User: The target is a bacterial L,D-TPase catalytic domain-containing protein.

Target sequence: MKILIIFYLLLISSISYADNSIDIIVVNKSERILYVVKNDKIIKKYEIALGLNPTGHKKKEGDKKTPEGYYFIDGKNSNSKYFLSLHTSYPNFHDKQVSVKNNVNPGEHIAIHGLPSISILSQHLYSKGVDWTDGCIALNNSDMQELWDLTEEGTQIIIKP

Starting minibinder: MTKEEIREKYSRSFEKFKEFYPDVNEELLDEFIEFLYKNGLSDLSPSRLNKLFFKFYKEYKKR

The predicted pose of the binder on its target:
Amino acid sequence: MKILIIFYLLLISSISYADNSIDIIVVNKSERILYVVKNDKIIKKYEIALGLNPTGHKKKEGDKKTPEGYYFIDGKNSNSKYFLSLHTSYPNFHDKQVSVKNNVNPGEHIAIHGLPSISILSQHLYSKGVDWTDGCIALNNSDMQELWDLTEEGTQIIIKP
Amino acid sequence: MTKEEIREKYSRSFEKFKEFYPDVNEELLDEFIEFLYKNGLSDLSPSRLNKLFFKFYKEYKKR
Repeated sequence: MKILIIFYLLLISSISYADNSIDIIVVNKSERILYVVKNDKIIKKYEIALGLNPTGHKKKEGDKKTPEGYYFIDGKNSNSKYFLSLHTSYPNFHDKQVSVKNNVNPGEHIAIHGLPSISILSQHLYSKGVDWTDGCIALNNSDMQELWDLTEEGTQIIIKP
Repeated sequence: MTKEEIREKYSRSFEKFKEFYPDVNEELLDEFIEFLYKNGLSDLSPSRLNKLFFKFYKEYKKR
């Protein structure tokens, strides 16, 4: 019993260190930059697109706003209509409290994802530096692939104005 | 390390868990501290603690 548990703990620690996954994702909405932080250093920066109504915190389904606040990555989807998707925990506790107080549906399924699964020619329309989502955070597909490979579930994400 | 020492060491992380997660309360945190204590997991970086807490949280929510 104890020997098996020790082997699992050693194995988990070894796998975790070998993975070298990132520590925190920081989204700066006003800059349209997603920062990747590891060992207290910014190691990557990615240009992003936001929701069509990008100013301010998301408060309800359909407002096309990108959330602001403290979240974590709670899912990874390699079979997304947007190439790859990292699902965030929006709405958090505060968001839910506000939504109940205001009697609105706060929305769900705010993610970081790639471009629409359409022709490469049509994808160039989405790479022209404009916000186009319903509230999600979009990267080009090469950046999204790199972020996907670096990110574990449970990774914290901070979304700043 | 005692449970009290673990709670103090990671107190900042635990406050952030309340902000990041929709329904973290003191009962869940007490159980997580007990889990850390029983398994000798008192020397994790904040990043590894966050990812471990996610796994623990998922199991807790199934109950």

Every structure and binding outcome discussed here is computed rather than measured.

The first step is K18W/N50E. Binder K18 has no lasting target contact, while N50 hydrogen-bonds to the target's Q156. Does the binder now bind more or less avidly?

Expert: Far less avidly, the predictions suggest, so the start remains the running best. No reliable binding mode emerges, leaving no contacts to show which substitution is responsible.

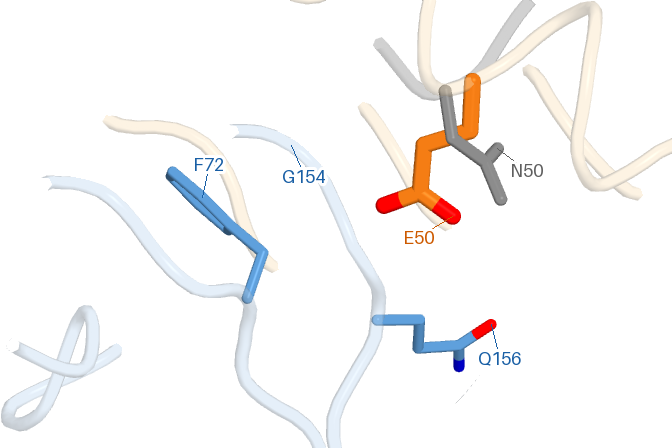
N50E near target F72, G154 and Q156, with the old side chain gray, the new one orange and target residues blue. Here and below, any dashes link polar atoms that lie close in one sampled model; the description keeps to bonds found in a majority of the models.

User: Next is E19H/R48K. Binder E19 rests on target Y70, and R48 forms a salt bridge with target E152. Does this weaken or strengthen the grip?

Expert: It weakens the predicted grip and is dropped. H19 only grazes target N92 and F93, while K48 pairs with target D19 instead of E152. Either lost contact could explain the decline.

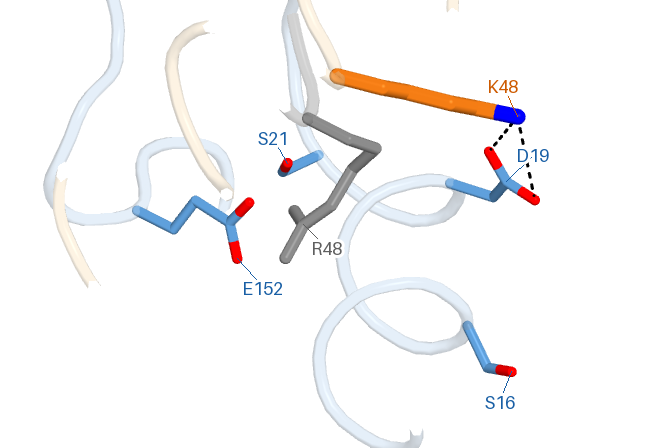
R48K with target D19, S21 and E152.

User: Binder F20 lies against target Y70, Y71, Q156 and I158. Characterise the effect of F20S.

Expert: Favourable: predicted binding improves, making this the running best. S20 touches target F72 and hydrogen-bonds to S89. Binder F17 also reaches F72, while E19 and Y21 gain hydrogen bonds to target F93 and D74, respectively. Removing the bulky ring probably lets the first helix settle differently, outweighing the contacts given up.

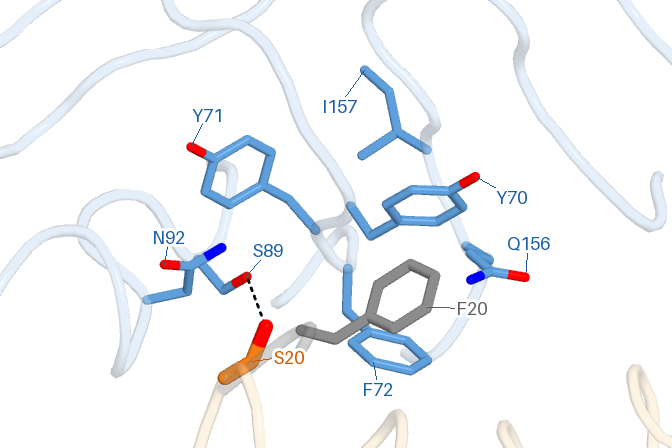
F20S with target Y70, F72, S89 and Q156.

User: Binder K55, in the third helix, touches target L11. Does K55Y outperform the running best?

Expert: No, it is predicted to fall far short and is discarded. The binder has no dependable placement. Tyrosine may be too bulky here, or the positive charge may matter near target E152.

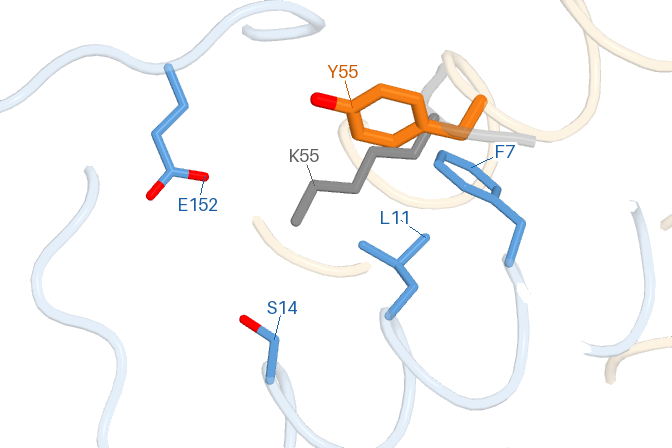
K55Y with target F7, L11, S14 and E152.

User: Binder E19 shares a backbone hydrogen bond with target F93. Binder Y21, in a loop, hydrogen-bonds to target D74 and touches S89. After E19N/Y21W, is binding more or less avid?

Expert: More avid in the model, and both substitutions carry forward. N19 keeps the backbone bond, W21 lies against target F72 and S89, and binder K16 also reaches F72. The larger ring may cover this aromatic patch better, offsetting the lost hydrogen bonds from binder positions 20 and 21, though neither substitution is tested alone.

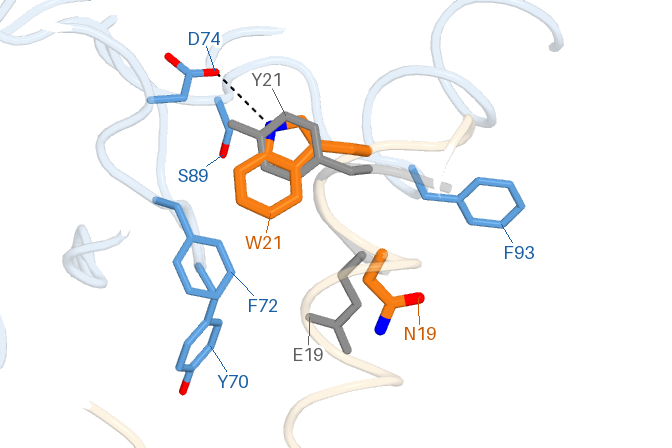
E19N/Y21W with target F72, D74, S89 and F93.

User: Binder K16 touches target F72, E26 has no persistent partner, and S47 hydrogen-bonds to target D23. Does K16L/E26D/S47G loosen or tighten the grip?

Expert: Neither: the computed grip is essentially unchanged, so the running best stands. L16 reaches target Y70 as well as F72, and D26 stays unengaged. G47 scarcely meets D23, but binder K51 forms a salt bridge to it, perhaps compensating.

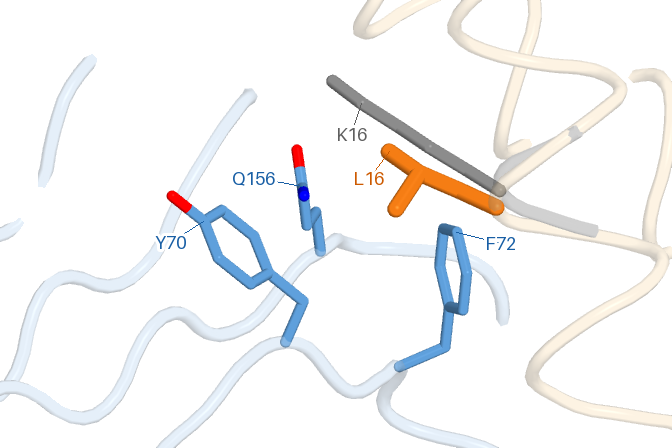
K16L with target Y70, F72 and Q156.

User: How would you characterise K16L/S47G alone, again replacing the binder's contacts with target F72 and D23?

Expert: Neutral: predicted binding is about the same, and the pair is not kept. L16 again spans both target rings, and binder K51 again pairs with D23. Evidently E26D made little difference.

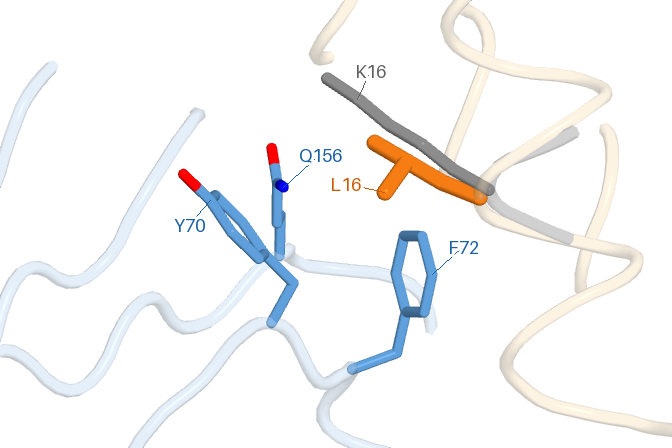
K16L beside target Y70, F72 and Q156.

User: Binder S20, at the end of the first helix, touches target F72. Does S20P beat the running best?

Expert: No, it is predicted to do far worse, so serine stays. P20 still touches F72, but binder K16 loses that ring and W21 loses target S89. Proline is rigid and lacks a backbone NH, so it may distort the turn that positions its neighbours.

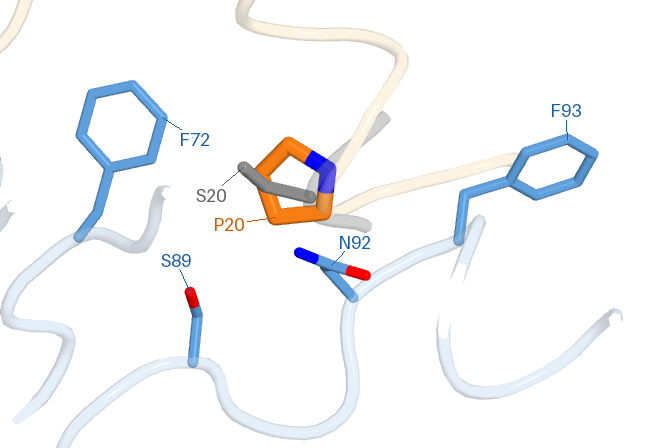
S20P with target F72, S89, N92 and F93.

User: Now K16L/S42G/F53L. Binder K16 touches target F72, while S42 and F53 have no regular target contact. Is binding more or less avid?

Expert: More avid, by prediction, and this becomes the running best. L16 covers target Y70 and F72, binder E31 hydrogen-bonds to target Y8, and binder K51 adds target T155. G42 and L53 stay off the interface. K16L brought no gain alongside S47G, so these two may help through the binder's fold, but the credit cannot be assigned.

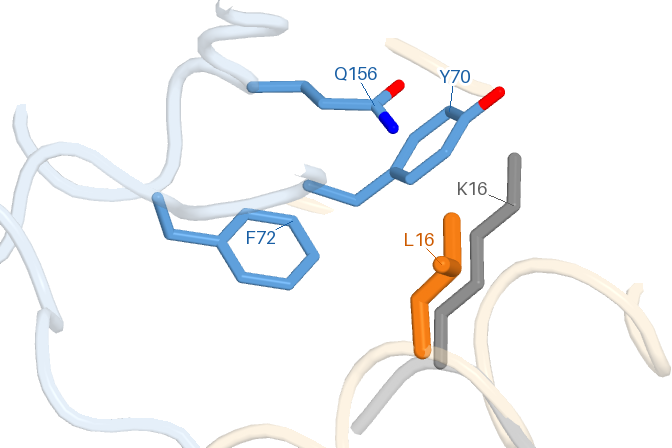
K16L near target Y70, F72 and Q156.

User: Binder K51 hydrogen-bonds to target S21 and the I22 backbone, and touches E152, G154 and T155. Binder L52 sits against target L11 and I15. Does K51L/L52K weaken or strengthen the grip?

Expert: It greatly weakens the predicted grip and is rejected, with no credible complex to inspect. The swap plausibly mismatches both sites: leucine's side chain cannot make those hydrogen bonds, and lysine brings charge to a greasy helix face.

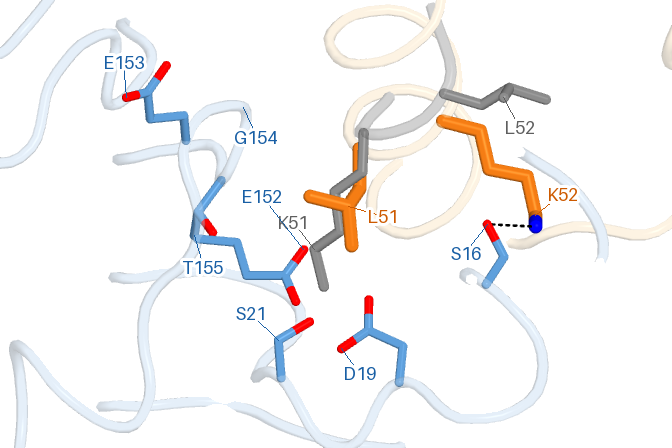
K51L/L52K with target S21, E152, G154 and T155.

User: Binder L16 contacts target Y70 and F72, N19 has its backbone bond to target F93, and K58 pairs with target E153. What is the effect of L16I/N19D/K58Q?

Expert: Unfavourable: modelled binding suffers, and the running best is unchanged. I16 keeps only F72, Q58 hardly reaches E153, and binder R48 loses its bridge to target E152. Binder D19 retains the backbone bond and adds a hydrogen bond to target N92, which apparently cannot offset those losses.

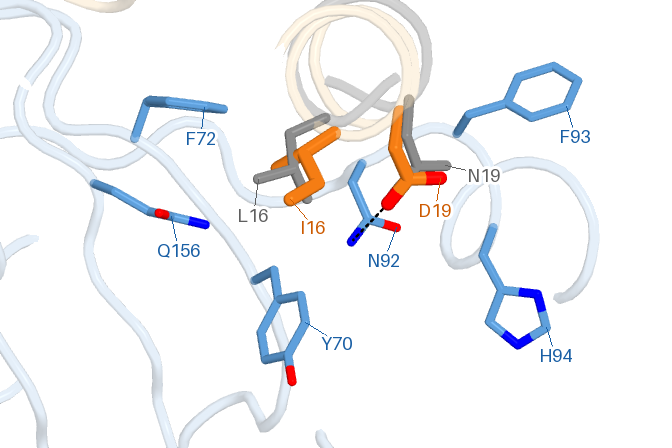
L16I/N19D with target Y70, F72, N92 and F93.

User: Binder F35, in the second helix, contacts target Y8, L11 and I12, and loop residue L41 touches target I15. Does F35I/L41I outperform the running best?

Expert: No, it is predicted to be on par and is not adopted. I35 shifts to target L4 and F7, and I41 to L11. This hydrophobic target helix seems to tolerate different nonpolar partners.

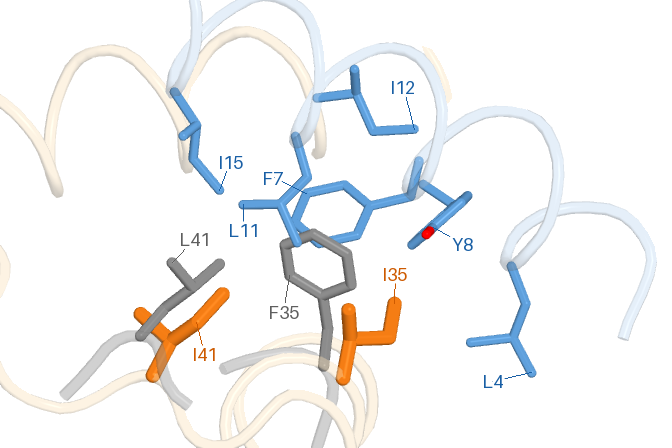
F35I/L41I with target L4, F7, Y8, L11, I12 and I15.

User: Binder F17 lies against target F72. After F17D, is binding more or less avid?

Expert: Far less avid in the prediction, so phenylalanine stays. D17 merely brushes target Q156, while binder L16 loses target F72 and W21 loses target S89. A short, charged side chain probably unsettles the whole nonpolar cluster.

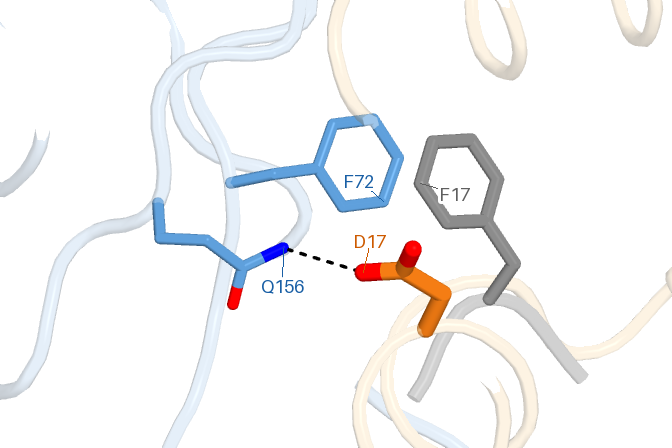
F17D with target F72 and Q156.

User: Binder N50 now touches target F72. Does N50D loosen or tighten the grip?

Expert: It loosens the computed grip and is set aside. D50 still touches F72, so the contacts do not explain the decline. Negative charge may be unwelcome beside that ring, which would also fit the K18W/N50E result.

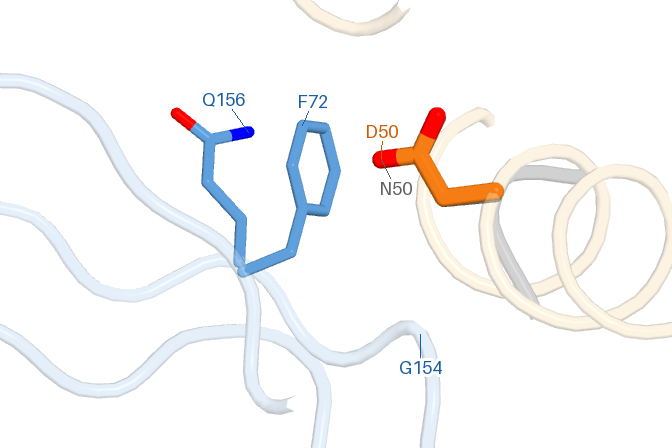
N50D with target F72, G154 and Q156.

User: Binder S47 hydrogen-bonds to target D23. Characterise S47G by itself.

Expert: Neutral: predicted binding is essentially unaltered, and the running best keeps serine. G47 all but leaves D23, and binder K51 again pairs with it, while binder R48 loses target E152. The serine's hydrogen bond appears replaceable.

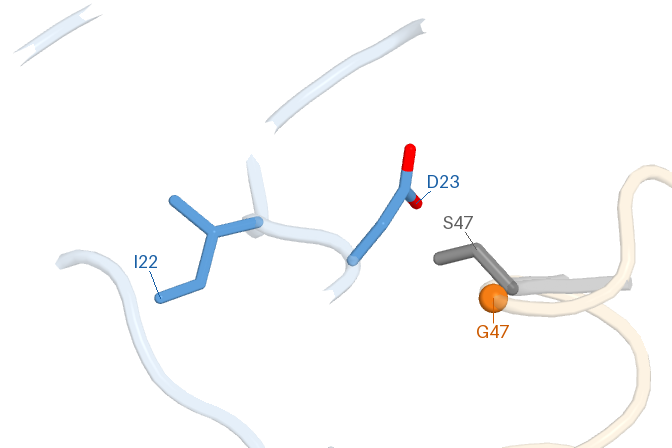
S47G with target I22 and D23.

User: Binder L16 contacts target Y70 and F72, E59 touches target F7, and R63 skims target L4, F7 and Y8. Does L16I/E59Q/R63Q surpass the running best?

Expert: No, it underperforms in the prediction and is dropped. Q59 keeps F7, Q63 drifts free, and I16 again misses Y70. Both variants containing L16I fare worse, hinting that leucine's shape fits better, though that substitution is never isolated.

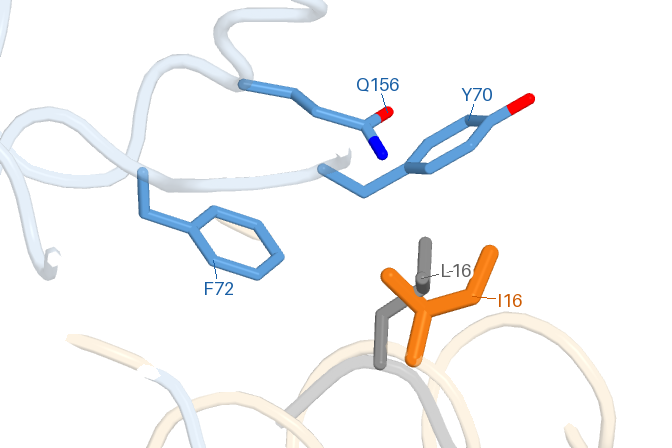
L16I with target Y70, F72 and Q156.

User: Which design is best overall, and what does this target want?

Expert: The best carries K16L/E19N/F20S/Y21W/S42G/F53L. It is predicted to bind far better than the start, with a confidently modelled interface.

Final sequence: MTKEEIREKYSRSFELFKNSWPDVNEELLDEFIEFLYKNGLGDLSPSRLNKLLFKFYKEYKKR

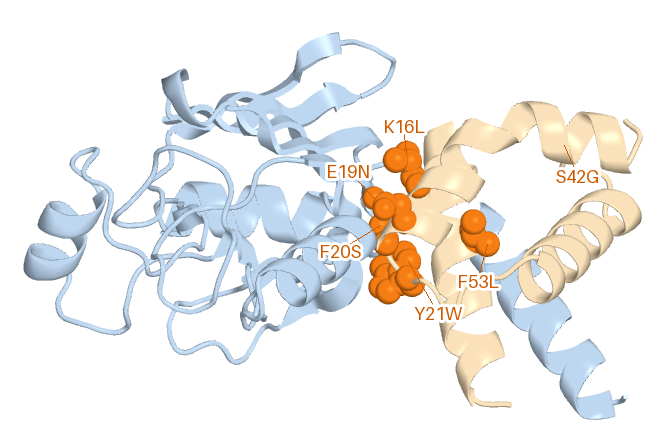
The final complex, with the target pale blue, the binder pale orange and side chains that differ from the start as orange spheres.

Expert: Around target Y70 and F72, the predictions favour a nonpolar cluster of binder L16, F17 and W21, with a small serine at 20 and a backbone hydrogen bond from 19 to target F93. Along the target helix from F7 to I15, they favour hydrophobic side chains at binder 35, 41, 52 and 56, with some latitude at the first two.

Near target E152 and E153, they favour keeping binder R48, K51, K55 and K58 positive, with K51 also bonding to target S21 and I22, though only K55 was changed alone. They disfavour aspartate at binder 17, acidic residues at 50, phenylalanine or proline at 20, tyrosine at 55, and swapping the lysine and leucine at 51 and 52.